Nanobody substitutions against a bacterial LAGLIDADG domain protein

Our target was a bacterial protein annotated as containing a LAGLIDADG homing endonuclease domain, and our binder was a 125-residue nanobody.

Target sequence: MQGNKTLVNAPEDKVFWVHDGPKLRNLVDLRDLLQGLKESMFKFHVSEAKNDFANWINDVLGEAELAKKLRKIKSKRYTFKALNNYLVDHFGV

Starting nanobody: EVQLVESGGGLVEAGGSLRLSCVASGLTFSTHSMAWFRQVPGQEREFVSHISSSGGYTYYADSVKGRFTISRDNAKNAMYLQMNELKPDDTAVYYCAAIRPDVVYPSQIKENAFWGQGTQVTVSS

The two are predicted to dock like this:
């Protein structure tokens, strides 16, 4: 294991409710979701006006640097890449 | 005007079953996820079950898992809660909630949902 950080799990009352989808407890769940998430469901959460994933990452999981990076990205593919790189680099997963 | 009307509550003996219904109007039902909460006087509303907007994803509180089944029929603007193996501890007022699409975690629900007026479920021993 090469990561420096331990993954934070969201408390039960702050697990992320994907619109018409599963519940997410942590960043690994989000990475797994993004591989199979329909574009329409991704765009429900990420648009020019908002990024629900970034808000949750900042407010609940406490990863402000990652949240800032993701707010600049509107593509599901590039969101996955940024998240995966962050997880490998900071958590070893 | 958004209206949620619960029905199906009543008095039932322990071990019995009830089916609750919630019919919605004044909103686009298919874009809202739905939930059941319950409340005993003097306590906060307790989460019971949640169903995604398409019906493809459900979630249950541990206290009801395996006994309760949530479902929805988007063509009828209706949500249901099948309650089996009822226990006295299930006695409460049951509320349906239509959750606005911008809600992304449960602690946001109370202030960001439309609520029904509730239906009483009483389980006698």
């Amino acid at each position: 294991m090469q990561g420096n950080k331990t993954l934070v799990n969201a408390p039960e009352d702050k697990v992320f409710w994907v619109h018409d989808g599963p519940k997410l407890r942590n960043l690994v769940d989000l990475r797994d979701l993004l591989q199979g998430l329909k574009e329409s469901m991704f765009k429900f959460h990420v648009s020019e006006a908002k990024n629900d994933f970034a808000n949750w990452i900042n407010d609940v999981l406490g990863e402000a640097e990652l949240a800032k990076k993701l707010r600049k990205i509107k593509s599901k593919r590039y969101t996955f890449k940024a998240l995966n790189n962050y997880l490998v680099d900071h958590f070893g997963v | 005007e958004v209206q949620l009307v619960e029905s199906g509550g009543g008095l039932v003996e322990a071990g019995g079953s009830l089916r609750l219904s919630c019919v919605a109007s004044g909103l686009t039902f298919s874009t809202h996820s739905m939930a059941w909460f319950r409340q005993v006087p003097g306590q906060e509303r307790e989460f019971v079950s949640h169903i995604s907007s398409s019906g493809g994803y459900t979630y249950y509180a541990d206290s009801v898992k395996g006994r309760f089944t949530i479902s929805r029929d988007n063509a009828k603007n209706a949500m249901y809660l099948q309650m089996n193996e009822l226990k006295p501890d299930d006695t409460a007022v049951y509320y349906c909630a239509a959750i606005r699409p911008d809600v992304v975690y449960p602690s946001q629900i109370k202030e960001n949902a439309f609520w029904g007026q509730g239906t009483q479920v009483t389980v006698s021993s």

Residues are numbered sequentially along each chain, not by an antibody scheme. Every structure and binding outcome here was computed, and nothing was measured at the bench.

The site ran along the target's strands and loops from Glu12 to Lys23, beside the helical residues Phe44, His45, Asp52, Trp56 and Val60. The nanobody's CDR2 met Asp20 through Lys23, its CDR3 reached from Asp13 to the helices, and both touched Trp17. Each mutant was made from the best design so far, the parent, and compared with it. Substitutions always refer to the binder.

1. p.Ser52Tyr/p.Ser53Asn/p.Tyr57Lys left the binder weaker in the prediction. Ser52 had hydrogen-bonded to the target's Asp20, Ser53 had grazed His19 and Asp20, and Tyr57 had covered Asp20, Gly21 and Pro22. The mutant could not be placed reliably. Crowding near Asp20 or losing the ring at 57 might explain this.

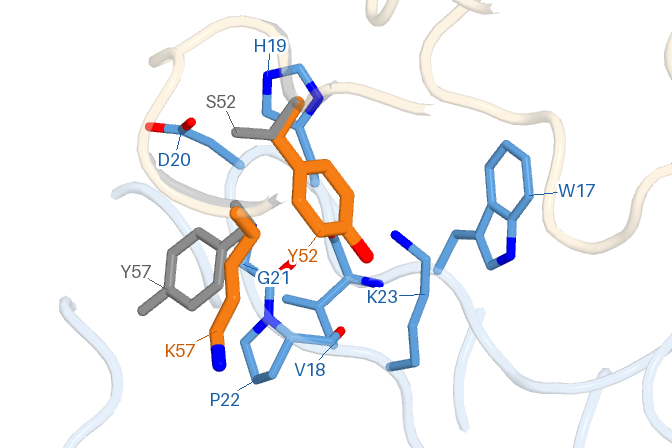
p.Ser52Tyr/p.Tyr57Lys laid onto the parent's pose near target Asp20, Gly21 and Pro22, with old side chains gray, new ones orange and target residues blue. The close-ups each come from a single predicted structure, whose polar contacts are dashed; the text goes by what most predictions agree on, which may be fewer bonds.

2. With p.Val104Phe in place, the binder appeared roughly to match the parent's predicted binding. The ring kept valine's contacts with target Phe16 and Asp52, and its backbone bond to Trp17, while adding Phe44 and His45. However, the binder's Pro106 lost Lys14 and Val15, perhaps cancelling the benefit. The parent stayed.

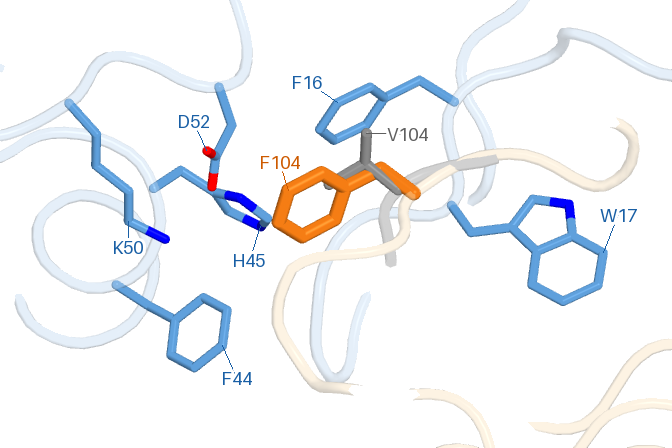
p.Val104Phe among target Phe16, Phe44, His45 and Asp52.

3. For p.Ser52Arg/p.Tyr59Lys/p.Pro101Val, predicted binding fell below the parent's. The original residues had touched the target's Asp20, Lys23 and Phe44, respectively, and no dependable complex emerged without them. Lysine beside Lys23 could have been repelled, though its effect was not isolated.

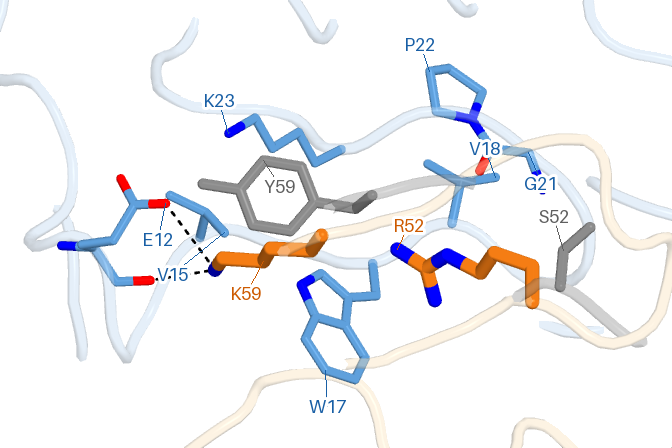
p.Ser52Arg/p.Tyr59Lys near target Trp17, Gly21 and Lys23.

4. p.Val104Phe/p.Pro106Ala gave a stronger predicted binder, our new parent. Phe104 again reached the target's Phe44 and His45. Ala106 kept Asp13 and Trp17, gave up Lys14 and Val15, and formed a backbone hydrogen bond to Asp13, which proline, lacking an amide hydrogen, cannot donate. Since Phe104 alone had been neutral, alanine apparently tipped the balance in this background.

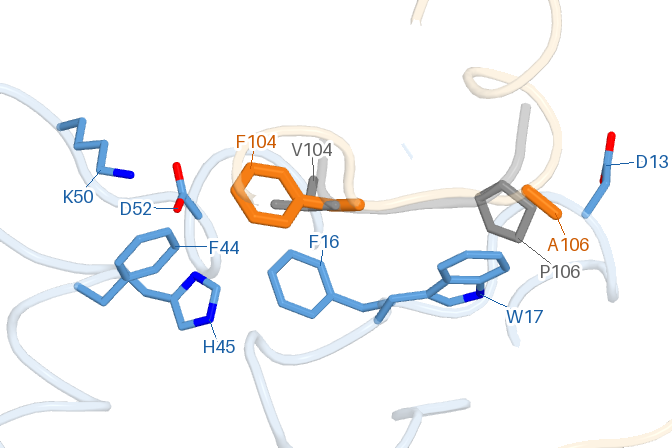
p.Val104Phe/p.Pro106Ala with target Asp13, Phe16, Trp17 and Phe44.

5. With p.His50Ser, the binder was predicted to underperform the parent. His50 had rested against the target's Trp17, and the serine mutant found no convincing position. Serine was probably too small to cover that broad indole ring.

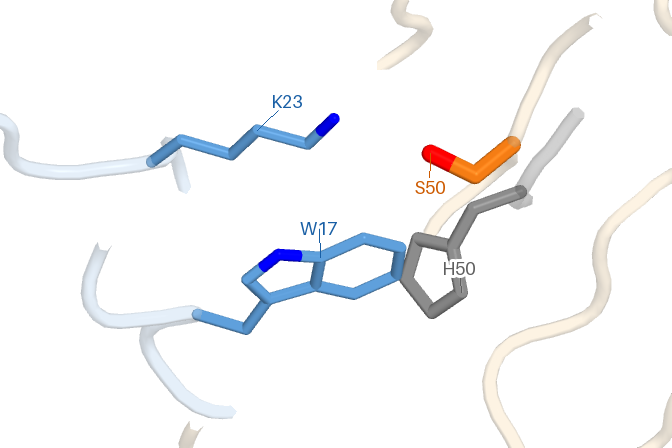
p.His50Ser near target Trp17 and Lys23.

6. For p.Ser53Val/p.Tyr105Trp/p.Ile109Phe, the computed result was a gain in binding, and all three were carried forward. Val53 traded serine's hydrogen bond to target Asp20 for packing against His19 and Asp20. Trp105 met Lys14, Phe16, Trp56 and Val60, as tyrosine had, and Phe109 stayed on Trp17. The binder's Ser107 lost a hydrogen bond to the Asp13 backbone. More nonpolar surface may have outweighed the lost bonds, but no single substitution could be credited.

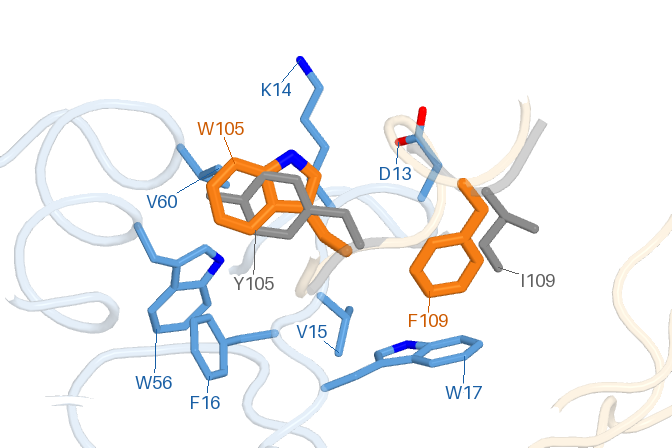
p.Tyr105Trp/p.Ile109Phe with target Lys14, Phe16, Trp17 and Trp56.

7. p.Tyr59Arg/p.Ser107Asn/p.Phe109Val made the predicted binding far weaker. Tyr59 had hydrogen-bonded to the backbone of target Gly21 and Lys23, Ser107 had paired backbones with Asp13, and Phe109 had touched Trp17. The mutant's pose was uncertain, although removing two aromatic rings was a plausible cause.

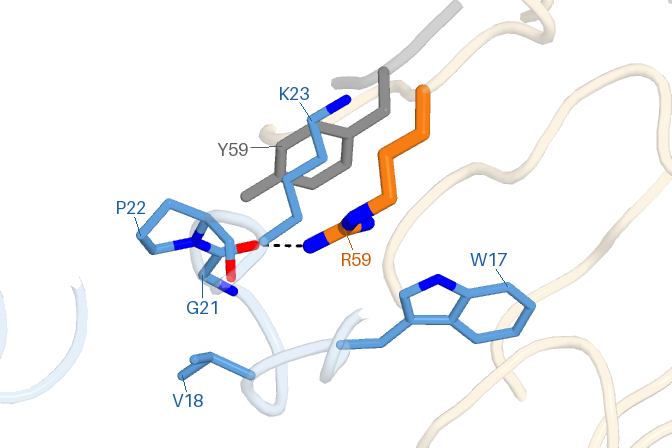
p.Tyr59Arg near target Gly21, Pro22 and Lys23.

8. With p.Tyr57Phe, the modelled binding was about level with the parent's. Both rings lay over the target's Asp20, Gly21 and Pro22, suggesting that the hydroxyl contributed little. Tyrosine was retained.

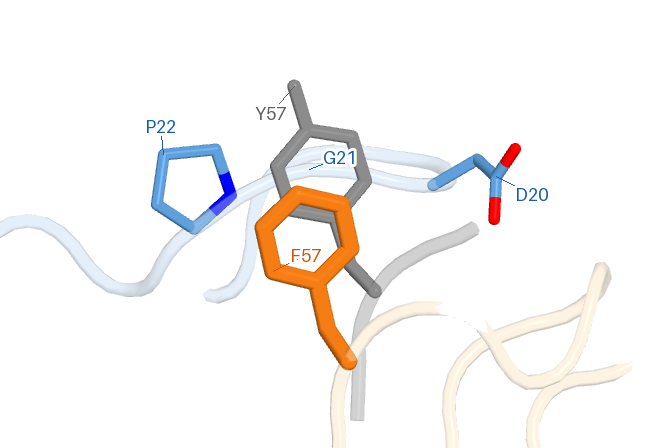
p.Tyr57Phe over target Asp20, Gly21 and Pro22.

9. For p.Phe109Tyr, the result was a predicted loss of binding relative to the parent. Phenylalanine had leaned on the target's Trp17, whereas tyrosine held no consistent contact. Here a hydroxyl did matter, perhaps because it fitted poorly in nonpolar surroundings.

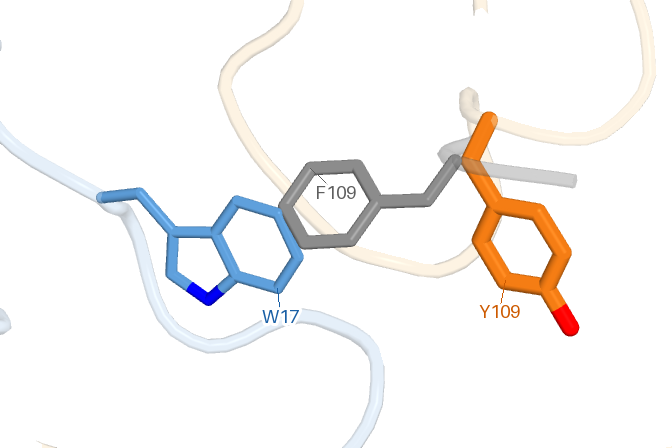
p.Phe109Tyr and target Trp17.

10. p.Tyr59Arg/p.Phe104Leu/p.Phe109Leu produced a weaker binder in the model. Arg59 gained a salt bridge to target Glu12, but lost tyrosine's backbone bonds and brought positive charge close to Lys23. Leu104 fell short of Phe44 and His45, while Leu109 kept Trp17. The salt bridge evidently did not offset the other changes.

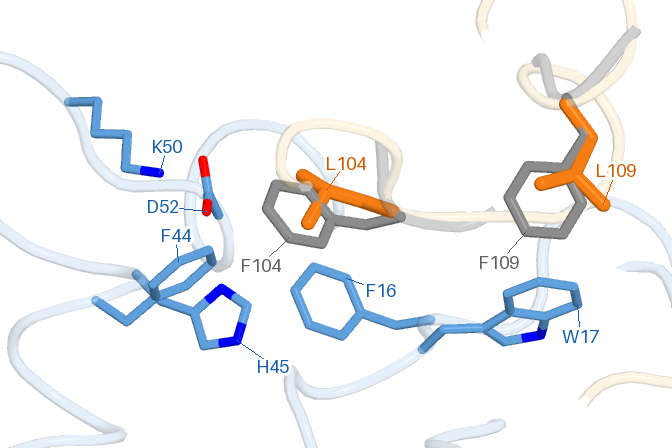
p.Phe104Leu/p.Phe109Leu with target Phe16, Trp17, Phe44 and His45.

11. With p.Thr31Lys/p.Ser52Asn/p.Phe104Trp, the binder was predicted to fall far behind the parent. Thr31, in CDR1, had only brushed the target's His19, but Ser52 had bonded to Asp20 and Phe104 had sat between Phe16 and the helices. No trustworthy pose remained. Larger side chains may have overfilled either of those last two spots.

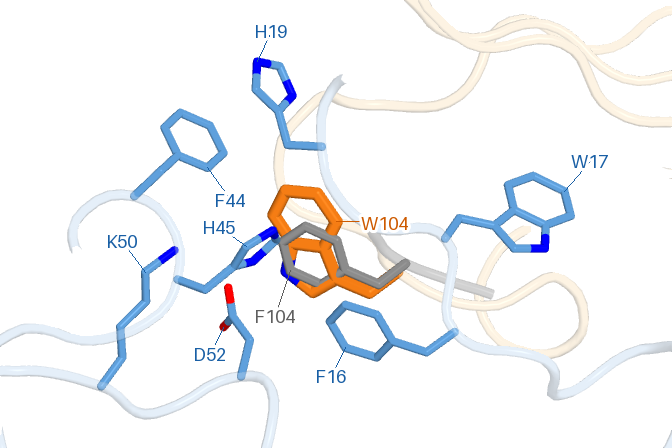
p.Phe104Trp near target Phe16, Phe44, His45 and Asp52.

12. For p.Val53Thr/p.Tyr57Thr/p.Pro101Tyr, the calculation gave a large loss of binding. Val53 and Tyr57 had together covered the target from His19 to Pro22, while Pro101 had scarcely reached Phe44. The mutant did not settle on the target. Threonines would offer less nonpolar cover, though the bulk of Tyr101 could also have been responsible.

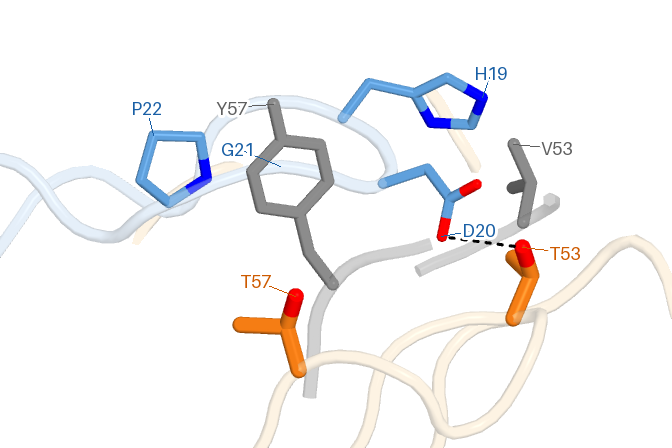
p.Val53Thr/p.Tyr57Thr near target His19, Asp20 and Pro22.

13. p.His50Phe strengthened the predicted binding and became the parent. Like histidine, phenylalanine rested on the target's Trp17, and the binder's Tyr59 now joined it there. Taken with the serine result, this suggested that position 50 favored a ring, preferably a nonpolar one.

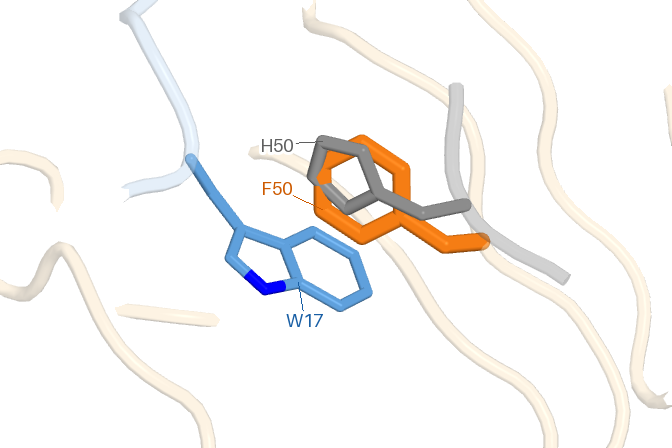
p.His50Phe against target Trp17.

14. With p.Val53Arg/p.Phe104Val/p.Trp105Tyr, the binder appeared weaker than the parent in the prediction. Arg53 added a hydrogen bond to target His19, but Val104 lost Phe44, His45 and Asp52, and Tyr105 lost Phe16. Nearby contacts shifted too: the binder's framework Phe47 left Trp17, while its Ala106 gained that contact. Thinner packing by CDR3 was a likely contributor.

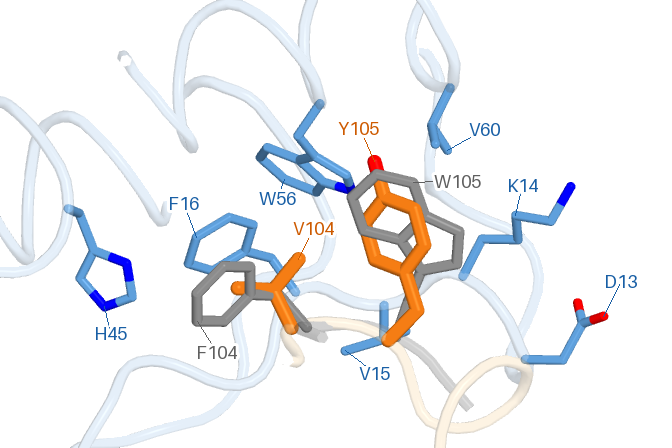
p.Phe104Val/p.Trp105Tyr with target Phe16, His45, Trp56 and Val60.

15. For p.Phe104Glu, predicted binding dropped far below the parent's. Phenylalanine had nestled among the target's Phe16, Phe44, His45 and Asp52, and glutamate yielded no credible complex. Burying a negative charge among aromatic rings, next to an aspartate, was probably costly.

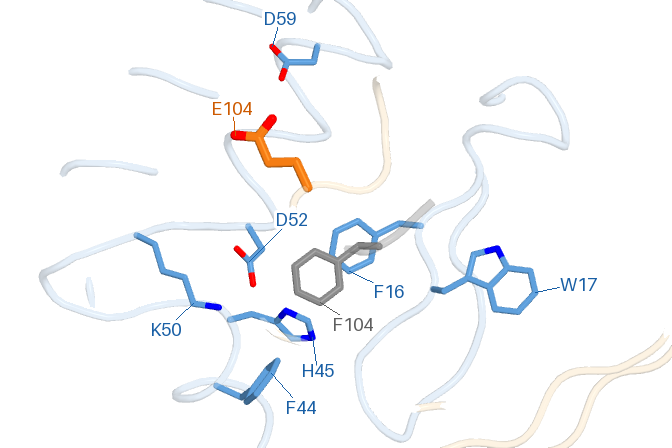
p.Phe104Glu laid onto the parent's pose near target Phe16, Phe44 and Asp52.

16. p.Ala106Pro left us with a stronger predicted binder, which we kept. Proline gave up alanine's backbone bond to target Asp13, but still touched that residue and added Trp17. This reversed a substitution that had helped earlier. The contacts did not fully explain why, but positions 50, 53, 105 and 109 had changed since, and proline's rigidity may have suited the new setting.

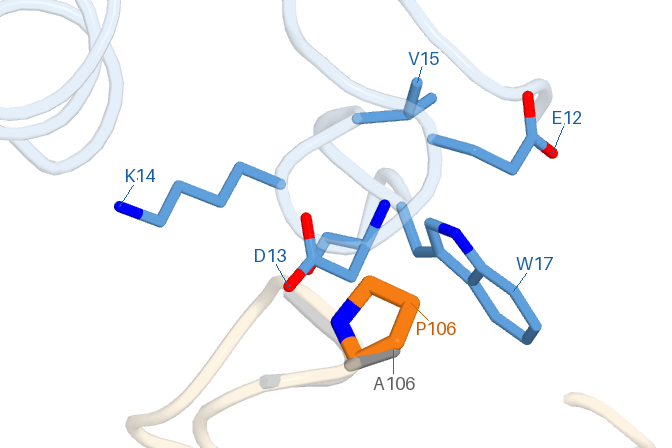
p.Ala106Pro with target Asp13 and Trp17.

17. With p.Ser107Val, the binder was predicted to outbind the parent, and the substitution was kept. Valine preserved serine's backbone hydrogen bond and packing with target Asp13, and added Lys14. Its methyl groups plausibly suited the nonpolar stretch of that lysine.

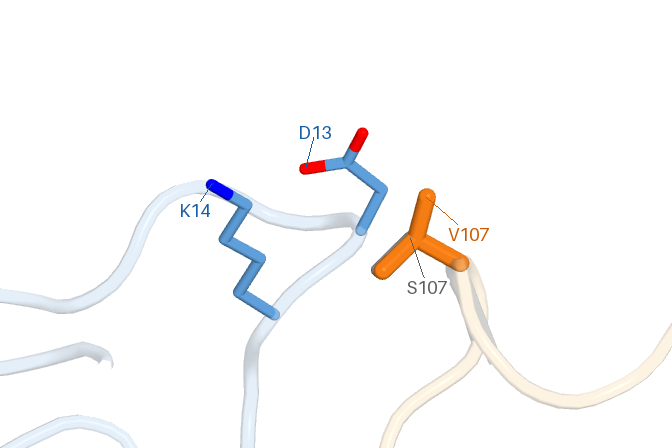
p.Ser107Val beside target Asp13 and Lys14.

That last mutant was the best overall, with a confidently modelled interface and far better predicted binding than the starting nanobody. It carried p.His50Phe/p.Ser53Val/p.Val104Phe/p.Tyr105Trp/p.Ser107Val/p.Ile109Phe.

Final nanobody: EVQLVESGGGLVEAGGSLRLSCVASGLTFSTHSMAWFRQVPGQEREFVSFISVSGGYTYYADSVKGRFTISRDNAKNAMYLQMNELKPDDTAVYYCAAIRPDVFWPVQFKENAFWGQGTQVTVSS

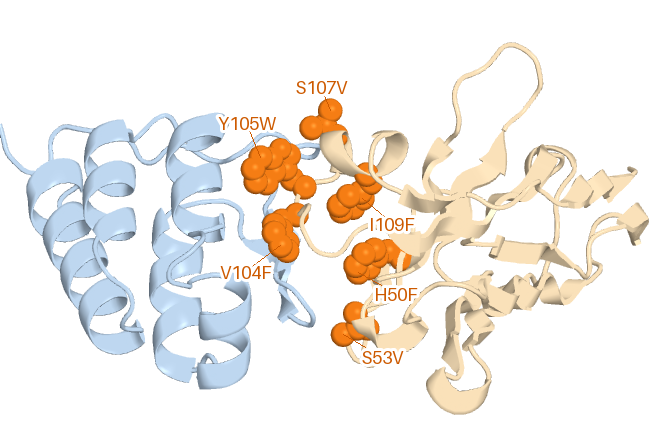
The final complex, with the target pale blue, the binder pale orange and side chains that differ from the start as orange spheres.

So what did this target want? The predictions favored nonpolar cover for its Trp17, supplied by the binder's Phe47, Phe50, Tyr59, Pro106 and Phe109. In CDR3, they favored phenylalanine at 104, reaching from Phe16 to Phe44 and His45, and valine at 107 against Asp13 and Lys14, both anchored by backbone hydrogen bonds. Tryptophan at 105, facing Trp56 and Val60, and valine at 53, facing His19, belonged to the best design but were never tested alone. CDR2 kept small hydrogen-bonding serines at 52 and 54 for Asp20, and accepted either tyrosine or phenylalanine at 57. The choice between proline and alanine at 106 depended on the background.

The predictions argued against an acid at 104, serine at 50 and tyrosine at 109. With less certainty, because these came only in combinations, they also disfavored enlarging Ser52, removing the ring at 57, and placing a positive charge at 59 beside the target's Lys23.